# A nanobody against ribosomal protein uL24

The target is uL24, a protein of the large ribosomal subunit, from Bacillota. The site combines a partly hydrophobic patch of strands with neighbouring loops that carry polar and positively charged side chains.

Target sequence: MAVLHYKKGDEVVVLSGKDKGRHGKIQKVLPKDNAVVIEGINLAKKHAKPTKANPQGGVIDKSLPMDISKVMVICSGCNKPTRIRRDRAVDGALVRICRHCGRTLD

Starting nanobody (VHH): EVQLQESGGGLVQAGGSLRLSCAASGSINELNVMGWYRQAPGKQREVVAVIFGDGWANYVDSVKGRFTISRDNAKNTVYLQMNSLKPEDTAVYYCNVMSILNLDREEWGKGTLVTVSS

Co-folded model of the target and the binder:
């Protein structure tokens, strides 16, 4: 499944919608929803209930899930947005390969 | 098809500065990722800096704190300010542009030579 090509901590660029052209870091991968949550992207207002840590509560910004078709990973090796290919490393482990430069991601 | 023209290269002593410019023949917007790459003799081309449409930039570790990439979309131009130059920065520097919507369409400039003497 294509969503399994993405990991928490990946840098991504947004391809469409209100945040198109912006970048962000994946905070969470949601395989069942075919989606990711990206820090500072797809923000919506949410009312936070009072807690002992935040007794006043208030309105906060929350990054909502975004379909993986709307994002693309940024290769840490060549610093370009890229599609990902999975392959087997020399030791047999599955790794993610940048289709642009051929380096392993991670 | 976008054509890219680099300028600003030359000979400079170590510790000096240069500013590279790259003018694009077409419109540049938030969907374009632009960058500077370099190739020293006998070595593979390597990334130097990349700038995204939102102004986020990333640098190879060896230039962090010394080089600054910037872009001026109104002038269809990307810049590389190179400070505290070292002899190991000697290379041909290439400008690059791509669209995040079509990664197969990547354009390169012809390059500008930077020579840093010790």

Residues are numbered sequentially along each chain, not by an antibody scheme. The target's strands contribute Glu11, Val13, Arg22, His23, Met72 and Ile74, while its loops contribute Leu15, Lys20, His100 and the stretch from Gly77 to Pro81. Nothing here is measured: every structure and every outcome is a computed prediction. Each variant is compared with the parent, meaning the best design so far.

## CDR2 and CDR3 across the strands

How does Phe52Ile, in the binder's CDR2, affect the predicted favourability of binding? It goes down. Phe52 lays its ring against the target's Val13, Ile74 and Pro81. Isoleucine is also hydrophobic, but it is shorter and branched, and may be unable to span that patch. The variant cannot be placed reliably on the target, so its new contacts are unknown.

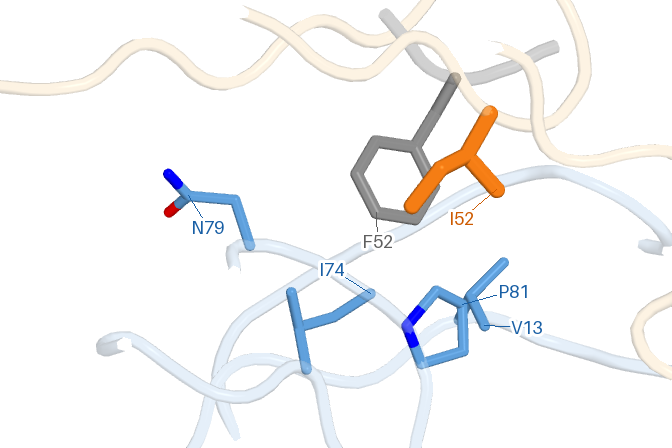
Phe52Ile, with the old side chain in gray, the new one in orange, and target residues Val13, Ile74, Asn79 and Pro81 in blue. These views use one predicted model apiece and draw its polar contacts as dashes; a bond that most other predictions lack is treated as absent in the text.

Would you judge that Asp54Gln makes a better or a worse binder? A worse one, by prediction. The binder's Asp54 rests against the target's Arg22 and hydrogen-bonds to both the backbone and the side chain of His23. Glutamine is longer and uncharged, so it plausibly suits this spot beside an arginine less well, although there is no dependable model of the bound variant to check.

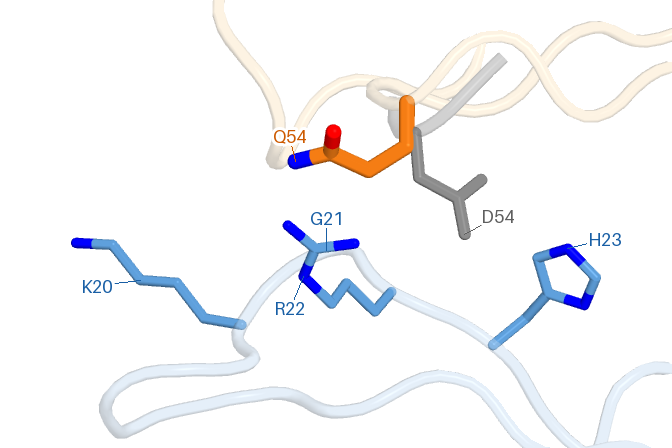
Asp54Gln beside the target's Lys20, Gly21, Arg22 and His23.

Might Leu103Trp, in CDR3, be expected to bind more poorly? No; predicted binding is similar. Leu103 touches the target's Met72, Pro81 and Thr82. Tryptophan gives up Pro81 and adds Arg83, Arg99 and His100, while the binder's Leu101 comes against target Leu15. Reaching more of the surface brings no evident benefit here, and the starting design remains the parent.

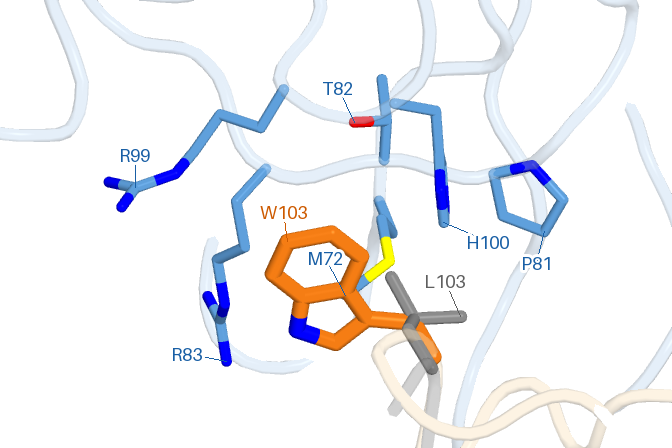
Leu103Trp among the target's Met72, Pro81, Thr82, Arg83, Arg99 and His100.

If you were ordering Asp54Val, should you expect better or worse binding than the parent's? Worse; predicted binding drops. Valine is close to aspartate in size, but its side chain can neither hydrogen-bond to target His23 nor offer a negative charge near Arg22. Its bound position is uncertain. Together with glutamine, it suggests that the short, acidic side chain is what suits this position.

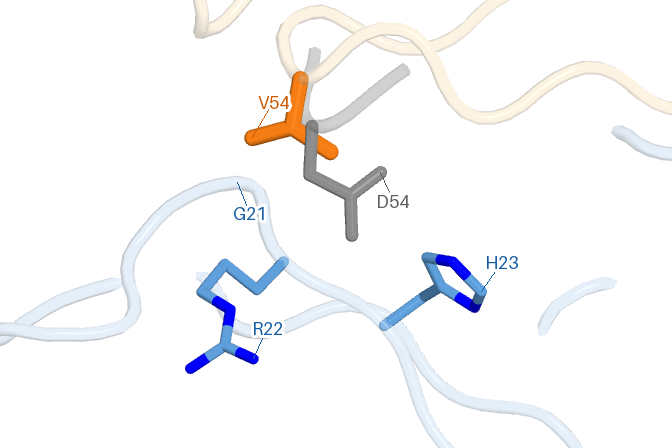
Asp54Val next to target residues Gly21, Arg22 and His23.

## Along the target's loops

Gain, loss or no change from Met98Phe in CDR3? A predicted gain. Met98 lies against the target's Lys80, and phenylalanine keeps that contact while extending to Pro81. A flat, rigid ring probably covers the lysine's hydrocarbon stem and the proline better than flexible methionine does. The gain comes even though binder Val33 loses touch with Pro81, and binder Leu103 with target Thr82. This variant becomes the parent.

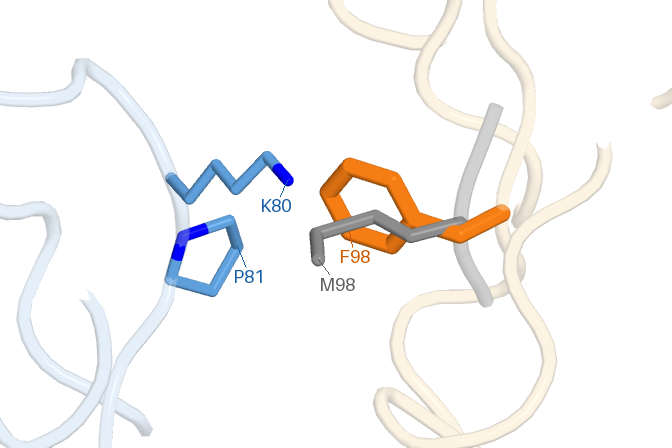
Met98Phe with the target's Lys80 and Pro81.

Suppose Leu101Phe were added in the same CDR. Would this be a poorer binder? Yes, a poorer one is predicted. In the parent, Leu101 meets the target's Leu15; phenylalanine keeps that partner and also reaches Lys20. These contacts do not explain the decline, and leucine stays.

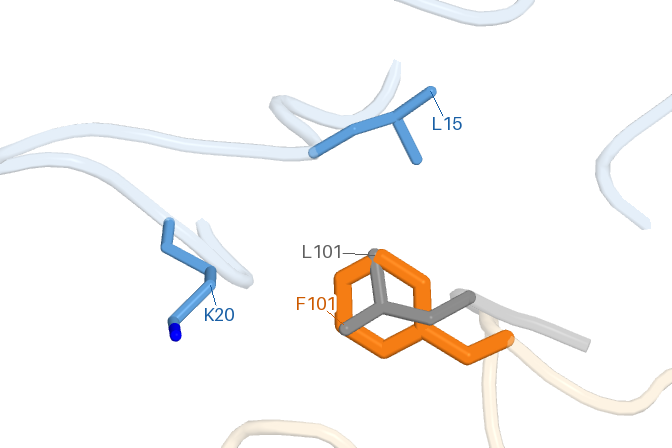
Leu101Phe near the target's Leu15 and Lys20.

What happens to the computed favourability of binding with Val50Ile in CDR2? It falls. Both side chains sit against the target's Asn79. Elsewhere, binder Glu30 gains contact with target Lys20, but binder Phe52 comes away from target Val13. The extra carbon may shift CDR2 enough to disturb the ring's seat on the hydrophobic patch.

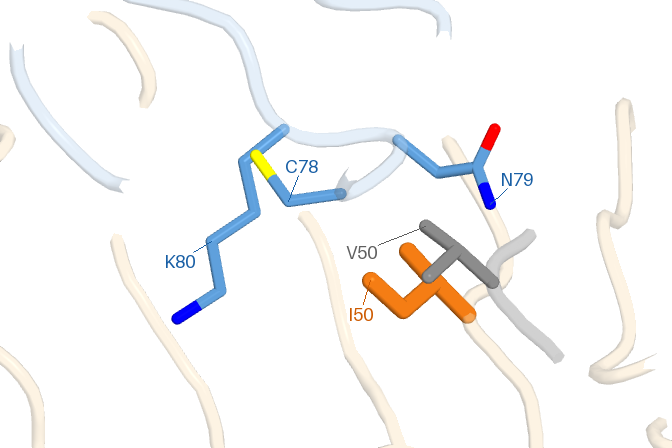
Val50Ile beside target residues Cys78, Asn79 and Lys80.

Can you tell whether Phe52Tyr gives a better or a worse binder? A better one, as modelled. The ring still covers the target's Val13, Ile74 and Pro81, and its new hydroxyl hydrogen-bonds to the backbone of Asn79. Binder Leu103 trades target Met72 for His100, and binder Asp54 loses its bond to the side chain of target His23 while keeping the one to the backbone. The likely advantage is a polar anchor added without sacrificing the ring's fit. The parent now carries Phe52Tyr/Met98Phe.

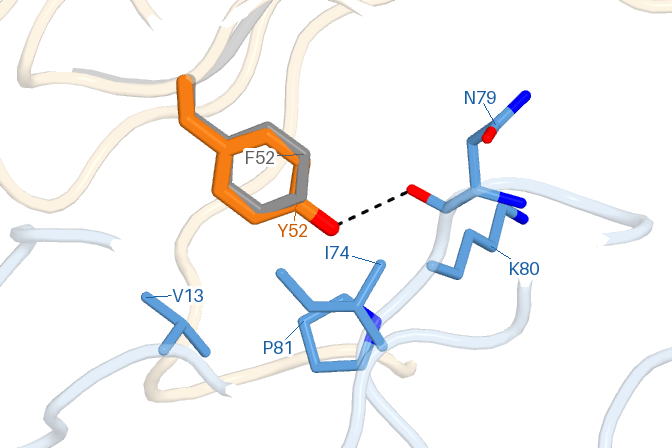
Phe52Tyr with the target's Val13, Ile74, Asn79, Lys80 and Pro81.

Should we anticipate poorer binding from Glu106Leu in CDR3? Yes, poorer binding is expected. Glu106 forms a salt bridge with the target's Lys80, whereas leucine only grazes that residue. Since binder Phe98 already offers the lysine a nonpolar surface, the job of position 106 appears to be pairing with its charge.

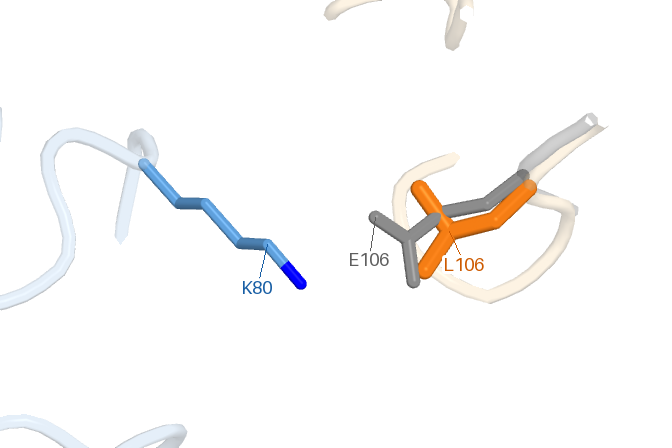
Glu106Leu and the target's Lys80.

## The strand patch and its rim

Before ordering Trp56Gln, in CDR2, would you expect it to bind better or worse than the parent? Far worse; predicted binding drops sharply. Trp56 spreads across the target's Glu11, His23 and Ile74. Glutamine retains only His23, to which it makes a hydrogen bond.

Its neighbours in the binder suffer too: Tyr52 and Asn58 lose their hydrogen bonds to target Asn79, and Asp54 loses its bond to the His23 backbone. A new bond from framework Tyr37 to the backbone of target Cys78, and a contact between Tyr52 and His23, do not compensate. The broad indole may help hold the whole CDR in position.

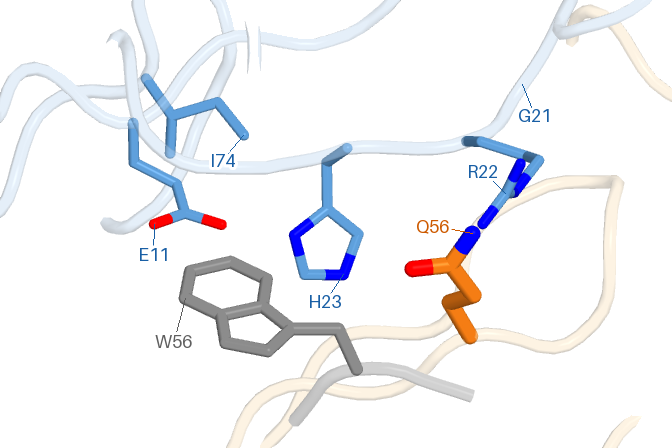
Trp56Gln among target residues Glu11, Gly21, Arg22, His23 and Ile74.

Is Tyr52Trp a gain, a loss or no change? A large predicted loss. Tryptophan still covers the target's Val13, Ile74 and Pro81 and also leans on Asn79, but its hydrogen bond goes to that residue's side chain instead of its backbone. Binder Asp54 leaves target Arg22 and switches from the backbone of His23 to its side chain. Binder Ile100 loses target Leu15, while binder Leu101 picks up target Lys20. The larger ring seems to fit only by displacing other parts of the interface.

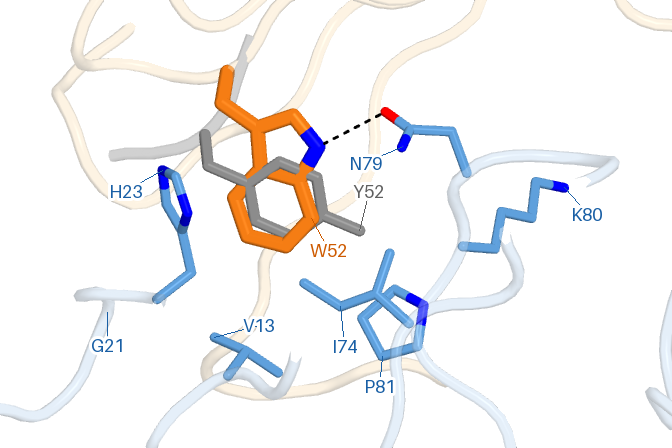
Tyr52Trp with target residues including Val13, His23, Ile74, Asn79 and Pro81.

Imagine Leu31Asp in CDR1. Would the binder become poorer? Yes, far poorer in the prediction. Leu31 lies against the target's Lys20, and aspartate keeps that contact and adds a salt bridge. Elsewhere, binder Val47 meets target Cys78, Asp54 regains the side chain of target His23, and Leu103 moves from target His100 to Met72. The contacts alone do not account for so large a loss. Possibly the salt bridge fails to repay the cost of stripping water from aspartate and giving up leucine's nonpolar surface.

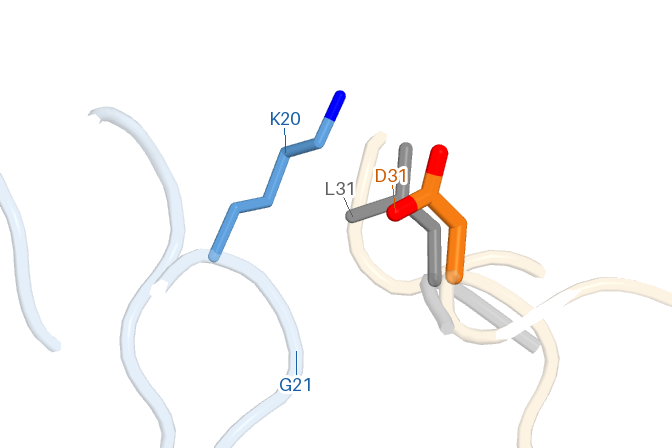
Leu31Asp beside the target's Lys20 and Gly21.

How does the predicted favourability of binding respond to Trp56Phe? It goes down. Phenylalanine touches the same target residues as tryptophan: Glu11, His23 and Ile74. Binder Asp54 recovers its bond to the His23 side chain, and binder Leu103 reaches target Met72. The smaller ring presumably covers its partners less fully. The loss is milder than with glutamine, which fits a preference for broad aromatic surface here.

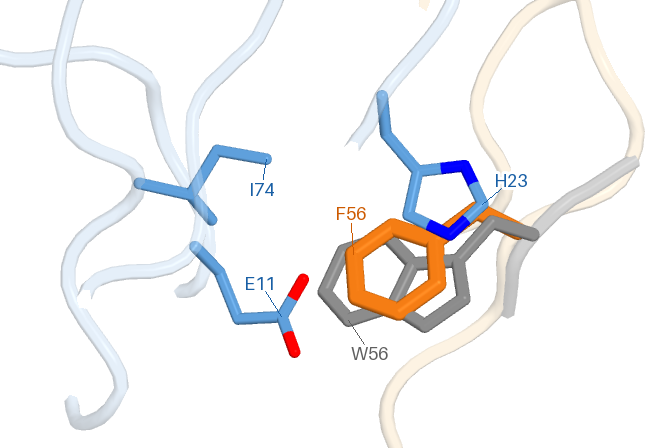
Trp56Phe with the target's Glu11, His23 and Ile74.

## Around the target's Asn79 and Val13

What is your assessment of Asn58Gln in CDR2, a better binder or a worse one? A worse one is predicted. Asn58 both touches and hydrogen-bonds to the target's Asn79. Glutamine stays in contact but loses the bond, probably because its extra methylene puts the amide out of register. Binder Asp54 and Leu103 again pick up the target's His23 side chain and Met72, respectively, without offsetting the loss.

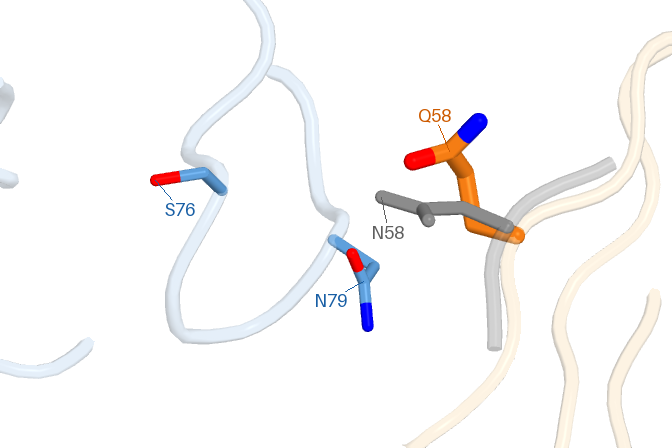
Asn58Gln near target residues Ser76 and Asn79.

Might Tyr52Thr bind the target more poorly? Yes, much poorer binding is expected. Threonine has a hydroxyl, but lacks the ring that covers the target's Val13, Ile74 and Pro81 and carries tyrosine's hydroxyl out to the Asn79 backbone. No trustworthy bound structure emerges, so insufficient reach and surface remain an inference from chemistry.

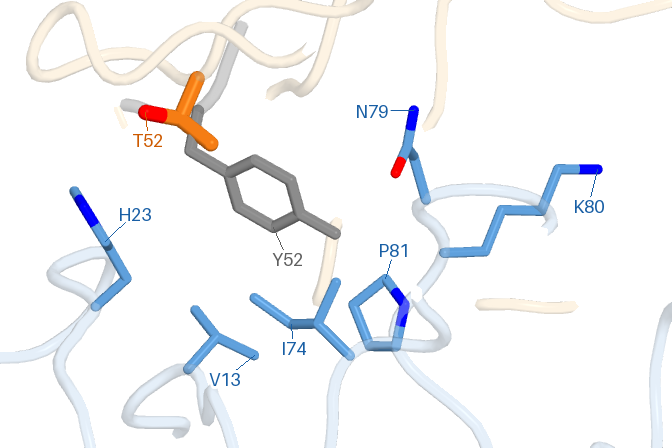
Tyr52Thr among the target's Val13, His23, Ile74, Asn79, Lys80 and Pro81.

Would an order for Val50Asp bring a better or a worse binder than the parent? Far worse; computed binding falls steeply. Where valine sits against the target's Asn79, aspartate only brushes Cys78 and Asn79. Binder Asn58 also loses its hydrogen bond to Asn79, although binder Asp54 regains the side chain of target His23. A charge without a partner probably unsettles this spot. With the isoleucine result, this points to a compact, nonpolar residue.

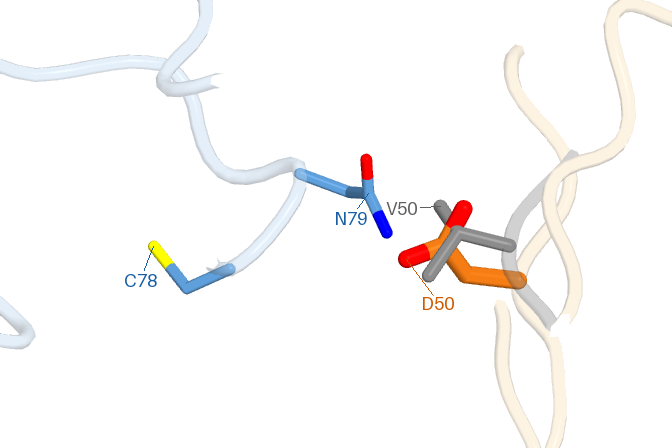
Val50Asp beside the target's Cys78 and Asn79.

Gain, loss or no change from Ile100Leu in CDR3? A large loss, by prediction. Ile100 bridges the target's Val13 and Leu15, whereas leucine holds only Val13. Binder Leu103 also shifts from target His100 to Met72, and Asp54 again bonds to the side chain of target His23. Isoleucine and leucine are isomers, so the likely cause is shape: branching next to the backbone seems to let isoleucine meet both partners.

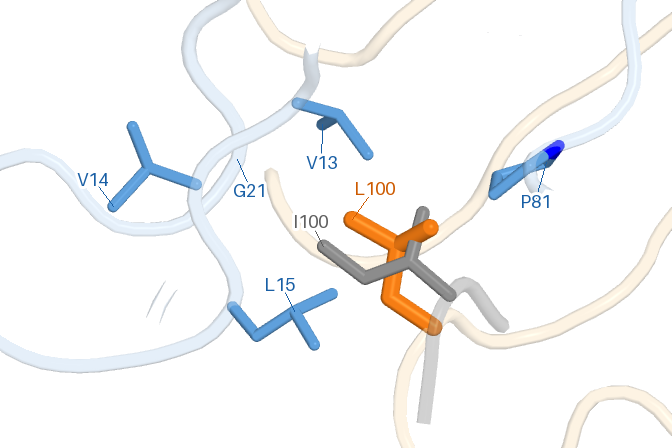
Ile100Leu with target residues Val13, Val14, Leu15, Gly21 and Pro81.

## The whole interface

The best design is Phe52Tyr/Met98Phe. It is predicted to bind far better than the starting nanobody, with moderate confidence in the modelled interface.

Final sequence: EVQLQESGGGLVQAGGSLRLSCAASGSINELNVMGWYRQAPGKQREVVAVIYGDGWANYVDSVKGRFTISRDNAKNTVYLQMNSLKPEDTAVYYCNVFSILNLDREEWGKGTLVTVSS

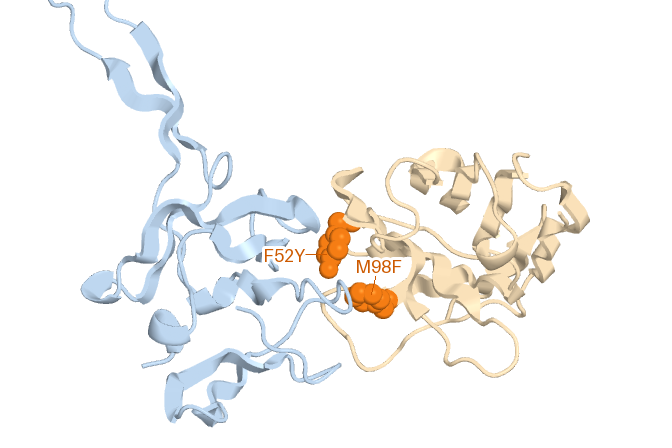
The final complex, with the target in pale blue, the binder in pale orange, and the side chains from Phe52Tyr/Met98Phe as orange spheres.

What, then, does this target want from a binder? The predictions favour aromatic rings matched to their sites. Tyrosine at binder position 52 covers the target's Val13, Ile74 and Pro81 and bonds to the Asn79 backbone. Tryptophan at 56 spans the target's Glu11, His23 and Ile74, and phenylalanine at 98 lies against its Lys80 and Pro81. Around them, the favoured aliphatic residues are leucine at 31 against target Lys20, valine at 50 against Asn79, and isoleucine at 100 across Val13 and Leu15.

For polar contacts, the predictions favour aspartate at 54 for the target's His23 backbone, asparagine at 58 for its Asn79, and glutamate at 106 for its Lys80. Binder position 103 accepts leucine or tryptophan about equally.

They argue against removing or oversizing the ring at 52, shrinking it at 56, adding bulk at 50 or 101, placing aspartate at 31 or 50, and removing the acids at 54 or 106. Even conservative swaps at 58 and 100 are predicted to weaken binding, and a new contact or salt bridge is not by itself a sign of a better design.